Interviewer: The target is a RelE/StbE replicon stabilization toxin from Methanosarcinaceae: MKRVSVRLTPEADEVYEYLISKASYSKQEETILNAFHQKVELIKNDVHYGNPIAKRLIPSEYKSKYGVKNLFRVELPSFWRMLYTLTNGNPDVETLVIVLDITDHKKYDKIFGYKK

The starting binder is a nanobody: QVQLQESGGGLVQPGGSLRLSCAASGFTLGYYAMSWVRQAPGEGREWVSYIEPGSDTTYYADSVKGRFTIARDNVKNTLYLLMDSLKSDDTAVYYCARGSSGFLFDRGLDALSVWGQGTQVTVSS

Predicted complex (target, then binder):
Amino acid sequence: MKRVSVRLTPEADEVYEYLISKASYSKQEETILNAFHQKVELIKNDVHYGNPIAKRLIPSEYKSKYGVKNLFRVELPSFWRMLYTLTNGNPDVETLVIVLDITDHKKYDKIFGYKK
Amino acid sequence: QVQLQESGGGLVQPGGSLRLSCAASGFTLGYYAMSWVRQAPGEGREWVSYIEPGSDTTYYADSVKGRFTIARDNVKNTLYLLMDSLKSDDTAVYYCARGSSGFLFDRGLDALSVWGQGTQVTVSS
């Protein structure tokens, strides 16, 4: 009954386009991109597929910029990660999955402040 | 150069069939949402069919459901619309269009960022 729509923030969209631009001549980026599509399909079938991140650990930038109230992490090849949040588009009709970031390990650590 | 080129339109009798082709260049078609959209003379553009990136999940407008089939050939980088049981109401210019990545699963016309030139389909006795 309730459909799932997947949208990317401008930041995530930029990375998605980067991956597309490299996929024809980089096996690493092709693999990450294909895995991203596979994970999106899993999320469409179960929106709680990702690992939930504790509310207190949600980066403040996500809260202030996008009003994020929940956050999920999905592992991608080559130590990349996908971060998404769930919200309602139309409460009775649509669940909206917003992909906040698609990121390598270094940027992920920076987002969460895990640097020493 | 990102381009889409449609072909395969023509004149066909009611009840007939056509296969439209859309050759993509400058990008890998399978990584984007792809749509067929049609425009009858004097009318606005009407969404016809949509295929998701990566998963091959397809959607159809009610007016064509059961008669039209969208398909993708990643080897030829080509999108197809197989049209069966054609009616006079199907007369239109048919466009192939690519969605932006920010709208992976959105079927709206405003989500489409790259358009082909169109191919005419005429269903007439």

Where do they meet?

Designer: On the target's helices and neighboring strands. The nanobody's CDR1 loop lies against helical residues around I20, CDR2 sits near target E41 and K44, and CDR3 runs from target D13 and E17 to the strand carrying V6, R7 and L8. Numbering is sequential along each chain, not an antibody scheme. Every structure and binding outcome here is computed rather than measured.

Interviewer: Take that nanobody as the template. Do P53A, S55G, F103A and F105Y together do anything to binding?

Designer: Yes, they are predicted to weaken it. In the template, CDR2's P53 and S55 only graze the target, while F103 rests on target R7 and F105 on target V6 and K44. The variant has no reliable pose, and no single substitution can be blamed.

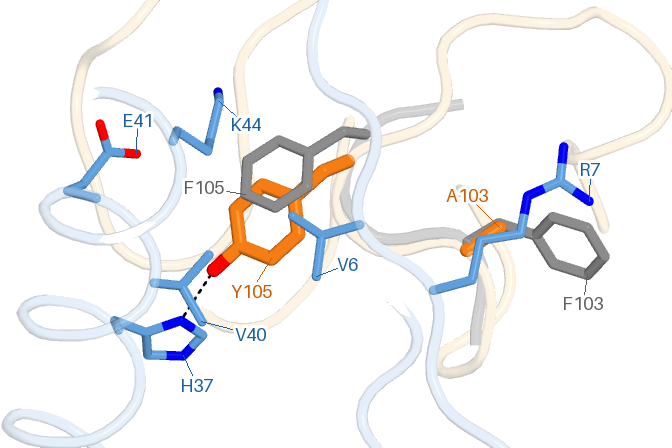
F105Y and F103A near target V6, R7 and K44, with old side chains gray, new ones orange and target residues blue. Dashes in these pictures mark polar contacts in a single prediction; the text follows the consensus of the predictions, so the two can differ.

Interviewer: Up, down or flat: how does Y31A affect binding?

Designer: Down, in the prediction. This CDR1 tyrosine lies against target I20, A23, L33 and H37 and has a backbone hydrogen bond to target Y16. The variant's placement is uncertain, but a methyl group probably cannot cover that largely hydrophobic patch.

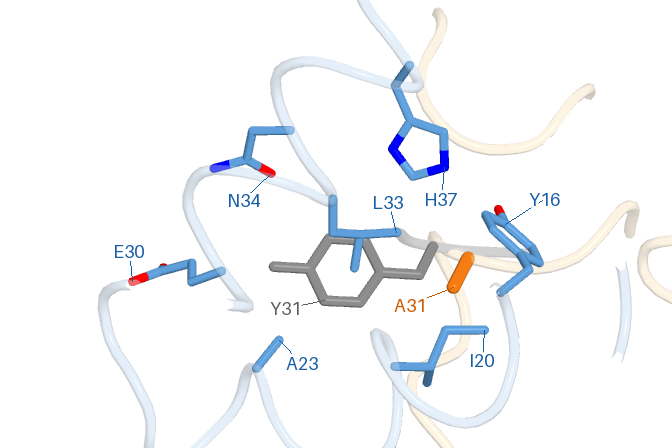
Y31A beside target Y16, I20, A23, L33 and H37.

Interviewer: Would E52I, S101G, G102S and L104V count as affinity maturation?

Designer: No, predicted affinity erodes. The set removes E52's salt bridge to target K44 and the hydroxyl of S101, which hydrogen-bonds to target D13 and E17. It also alters G102, whose backbone bonds to D13, and shortens L104, which touches target L8. Without a dependable pose, any of these could matter.

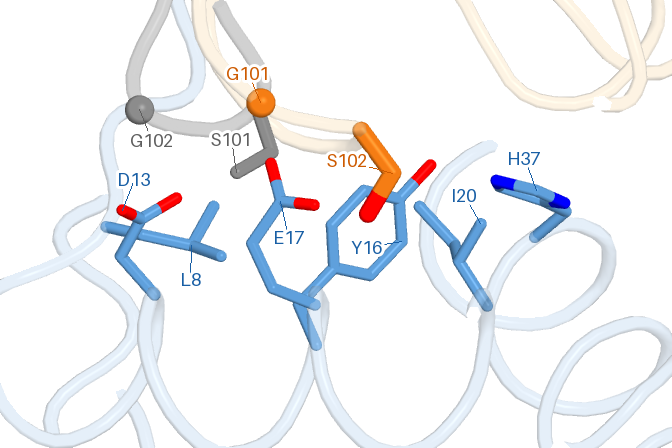
G102S and S101G, laid onto the template's pose, near target L8, D13, Y16 and E17.

Interviewer: Is the S101I variant a stronger or weaker binder than the template?

Designer: Weaker, as modelled. No clear pose emerges, but isoleucine brings greasy bulk to two target carboxylates and offers neither a side-chain hydrogen bond, which is a plausible cause.

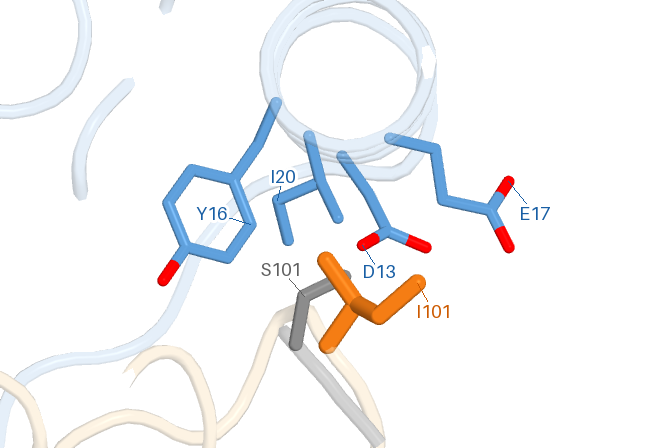
S101I beside target D13, Y16, E17 and I20.

Interviewer: Is binding lost with Y32V, T57M, S101Q and F103Y?

Designer: Yes, predicted binding declines. In CDR1, Y32 hydrogen-bonds to target E17 and leans on target I20, and valine lacks both its hydroxyl and its reach. The others enlarge binder residues beside target E41, D13 and R7. The variant cannot be placed reliably, so the cause stays open.

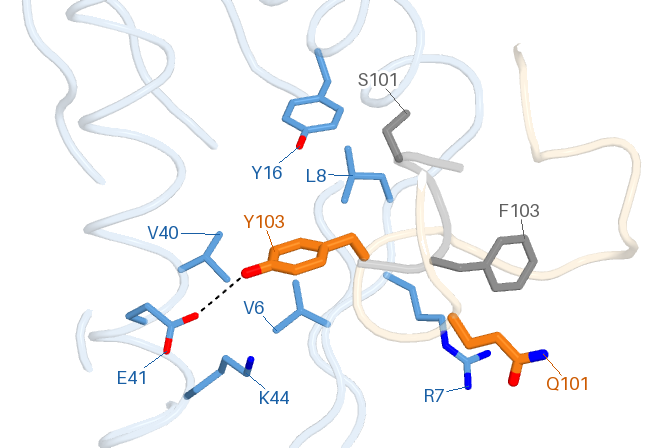
F103Y and S101Q with target V6, R7, L8 and Y16.

Interviewer: Do G30R, G99A, F103A and L104I change binding at all?

Designer: Yes, they are predicted to strengthen it, and this variant becomes the template. Where L104 meets target L8, I104 also reaches target Y16 and F36, so its different branching may fit that hydrophobic surface better. R30 gives CDR1 a new salt bridge to target E30. A99 makes no lasting contact, and A103 only brushes target V6 and R7. The ring at binder position 103 is dispensable in this combination, but no substitution can take the credit alone.

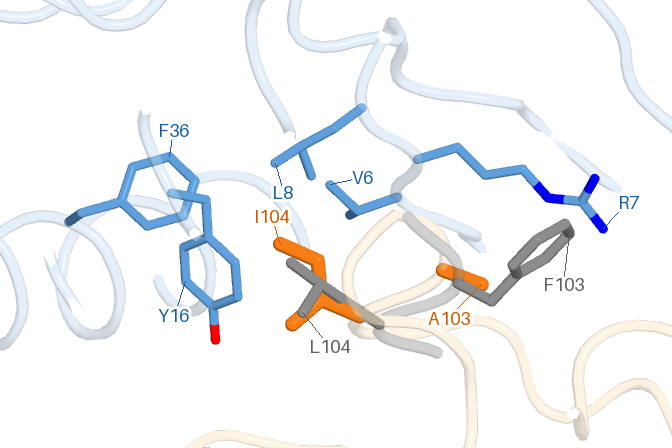
L104I and F103A beside target V6, R7, L8, Y16 and F36.

Interviewer: Up, down or flat for Y31Q, Y32V, F105W and D106Y?

Designer: Sharply down, by prediction. Both CDR1 tyrosines go, D106 gives up the charge that pairs with target R7, and a larger ring replaces F105 against target V6 and V40. There is no trustworthy pose, though disturbing helix and strand contacts together may explain the size of the drop.

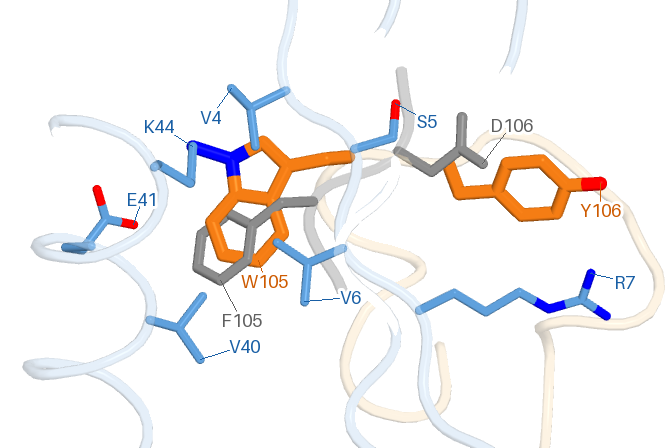
F105W and D106Y near target V4, V6, R7, V40 and K44.

Interviewer: Would S101T be an affinity-maturing substitution?

Designer: No, it lowers predicted affinity. Serine hydrogen-bonds to target D13 and E17 and nestles against Y16 and E17. Threonine touches D13 but makes neither bond. Its extra methyl probably keeps the hydroxyl out of position, so having the same functional group is not enough.

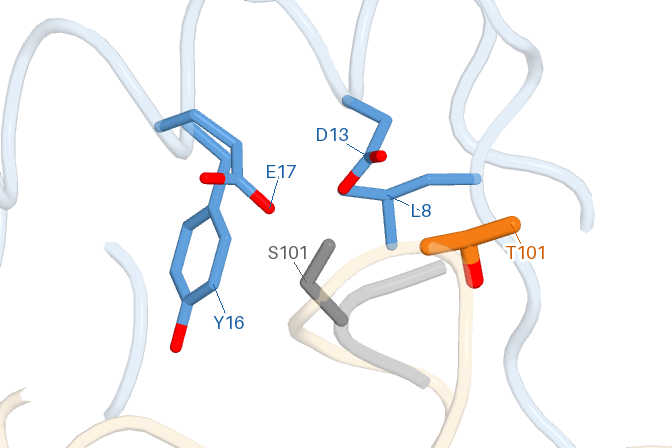
S101T beside target L8, D13, Y16 and E17.

Interviewer: Is S101D stronger or weaker than the template?

Designer: Much weaker, in the prediction. The pose is unresolved, but aspartate would replace a hydrogen-bond donor with a negative charge beside target D13 and E17, where repulsion is likely.

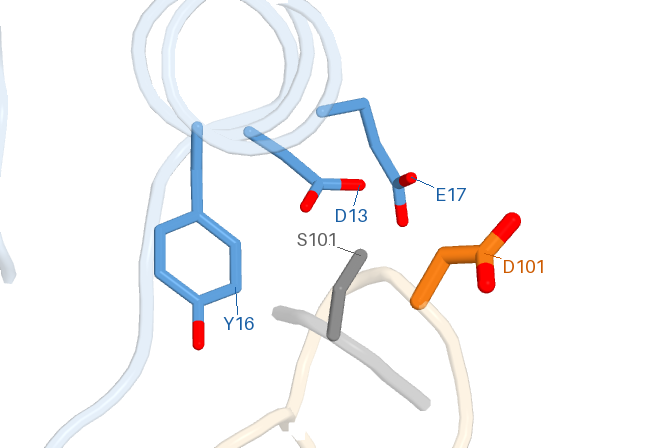
S101D, laid onto the template's pose, beside target D13, Y16 and E17.

Interviewer: Is binding lost with E52R, T57H, S101H and A103Q?

Designer: Yes, predicted binding falls steeply. In the template, T57 and A103 hardly engage the target, whereas E52 pairs with target K44 and S101 with the two acids. That makes the charge reversal and the bulky histidine at 101 the likelier causes, though there is no firm pose to check.

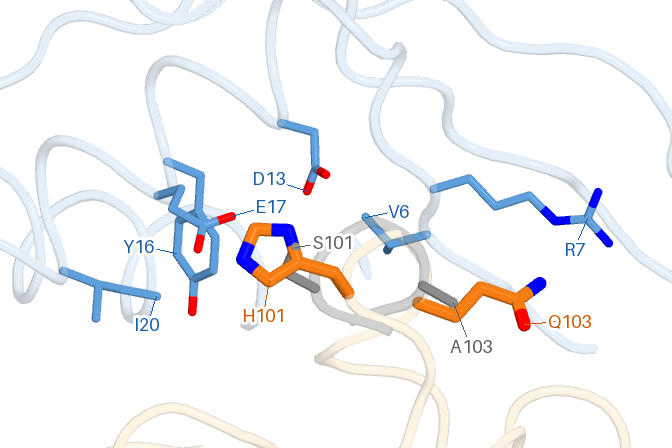
S101H and A103Q near target V6, R7, D13, Y16 and E17.

Interviewer: Does F105G do anything to binding?

Designer: Yes, it is expected to weaken it. The phenyl ring sits against target V6 and V40, while glycine only skims target V4, S5, V6 and K44. Elsewhere, binder R30 loses its salt bridge. Lost hydrophobic packing is the likely cost, perhaps along with a floppier CDR3.

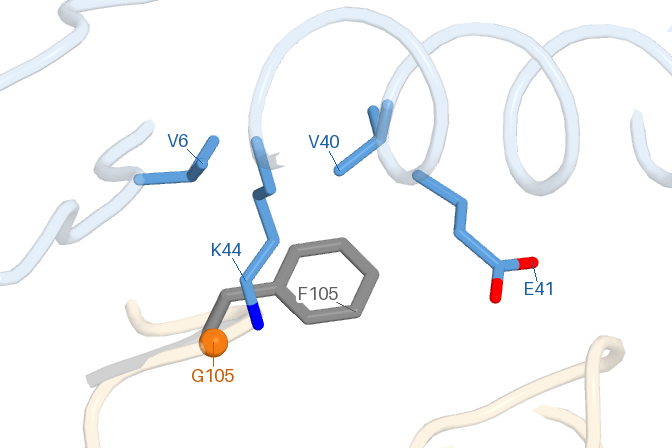
F105G beside target V6, V40, E41 and K44.

Interviewer: Up, down or flat for E52R alone?

Designer: Far down, as computed. Binder E52 lies near both target E41, a like charge, and target K44, its salt-bridge partner. Arginine could in principle pair with E41, but the variant finds no convincing pose. I infer that pairing with K44 matters more, or that arginine is too long to fit.

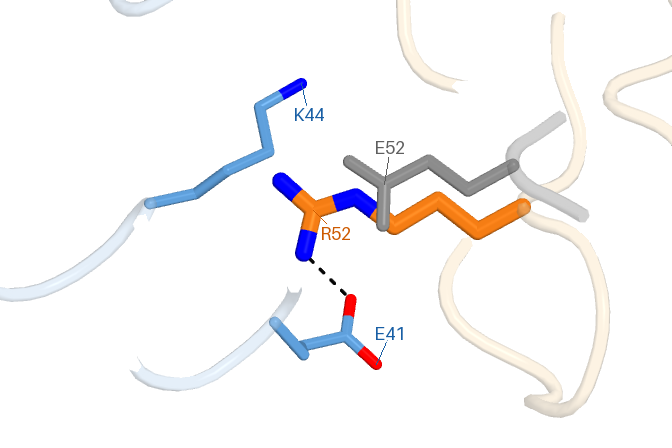
E52R beside target E41 and K44.

Interviewer: Would P53A alone mature affinity?

Designer: Yes, predicted affinity rises greatly, and this becomes the template. Proline rests against target H37, whereas alanine makes a backbone hydrogen bond to it. Replacing proline frees a backbone NH and relaxes the loop's geometry, either of which could help CDR2 settle.

Other contacts shift too. Binder Y59 gains a hydrogen bond to target K44, I104 reaches target V40, and F105 trades V40 for target V4. The R30 salt bridge disappears, so it seems inessential. P53A also appears in the first trial's losing set, where its companions or the different template apparently mask its benefit.

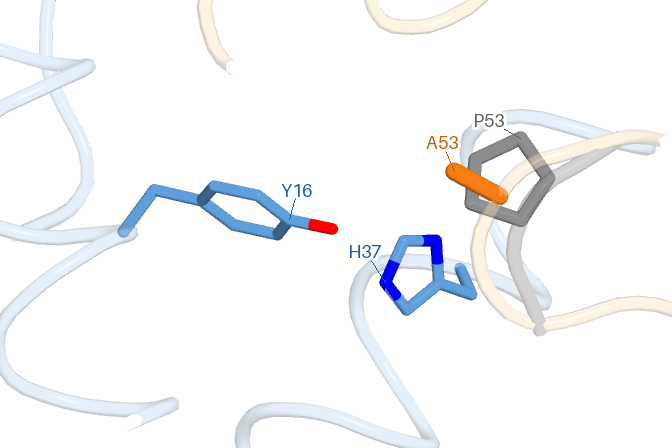
P53A beside target Y16 and H37.

Interviewer: With E52A, G54V, S55N and S101D, is the binder stronger or weaker?

Designer: Far weaker, by prediction, and without a settled pose. Binder G54 and S55 make only glancing contact with target H37 and E41, respectively. E52A removes the charge facing target K44, and S101D is already very costly alone on the previous template. It could be enough here, but the trial does not separate them.

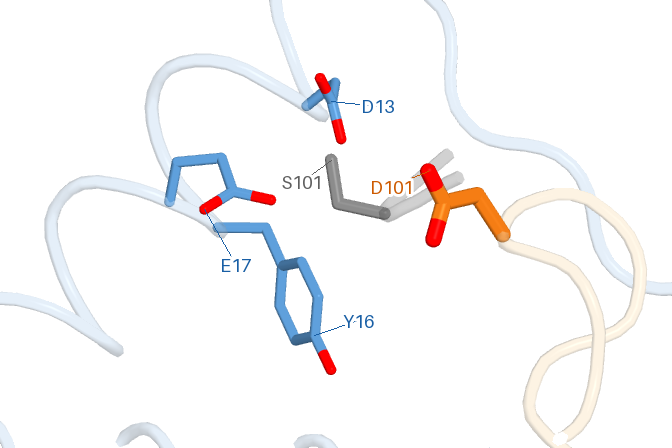
S101D beside target D13, Y16 and E17.

Interviewer: Is binding lost with A53F, G54I, A103I and F105D?

Designer: Yes, modelled binding drops heavily. Two small CDR2 residues become bulky next to target H37, A103 grows beside the target strand, and a carboxylate replaces the ring lying on target V4, V6 and K44. Crowding and lost packing are both plausible, but the variant's pose is too uncertain to tell.

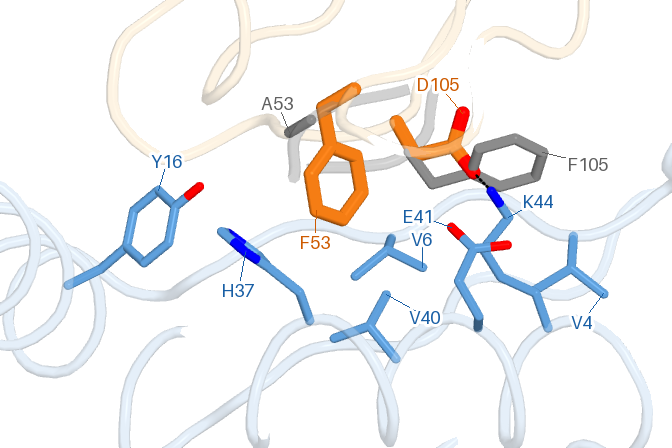
F105D and A53F near target V4, V6, Y16, H37 and K44.

Interviewer: Does F105E affect binding at all?

Designer: Yes, it is predicted to weaken it greatly. Glutamate keeps the backbone hydrogen bond to target V6, still touches V6 and K44, and even forms a salt bridge with K44. However, contact with target V4 goes, as does the packing of binder E52 on K44 and binder D106 on target S5. The new charge pair probably cannot repay losing the ring and pulling a carboxylate away from water.

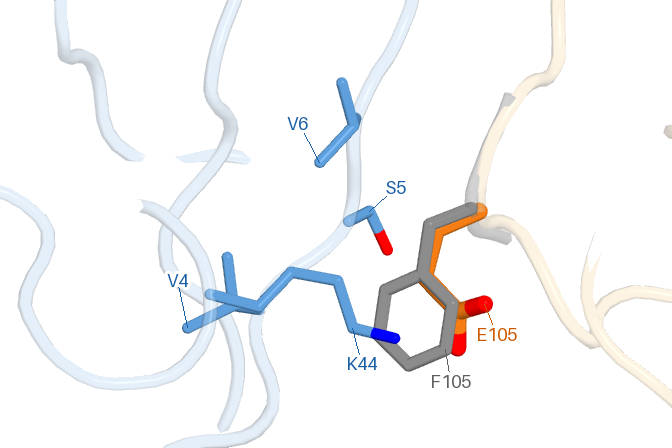
F105E beside target V4, S5, V6 and K44.

Interviewer: Which design comes out best overall?

Designer: The one carrying G30R, P53A, G99A, F103A and L104I. It is predicted to bind far better than the starting nanobody, and its interface is modelled with confidence.

Its sequence is: QVQLQESGGGLVQPGGSLRLSCAASGFTLRYYAMSWVRQAPGEGREWVSYIEAGSDTTYYADSVKGRFTIARDNVKNTLYLLMDSLKSDDTAVYYCARASSGAIFDRGLDALSVWGQGTQVTVSS

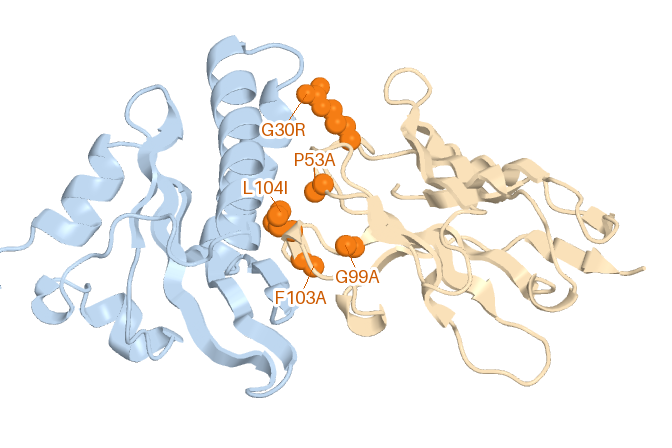
The final complex, with the target pale blue, the binder pale orange and the side chains that differ from the start as orange spheres.

Interviewer: So what does this target want from a binder?

Designer: The predictions favor a CDR3 that pairs backbone to backbone with the target strand, G102 with target L8, and I104 and F105 with target V6. They favor hydrophobic side chains at 104 and 105, with the clearest evidence for phenylalanine at 105. Binder D106 pairs with target R3 and R7, though it is never tested alone.

Against the helices, they favor serine at binder position 101 as a small donor to target D13 and E17, and tyrosine at 31 over the patch around target I20, accompanied by binder Y32. In CDR2, they favor glutamate at 52 facing target K44, and alanine at 53 for a backbone bond to target H37.

They disfavor extra bulk or negative charge at 101, arginine at 52, and removing the ring at 31 or 105, even when an acid at 105 gains a salt bridge in exchange.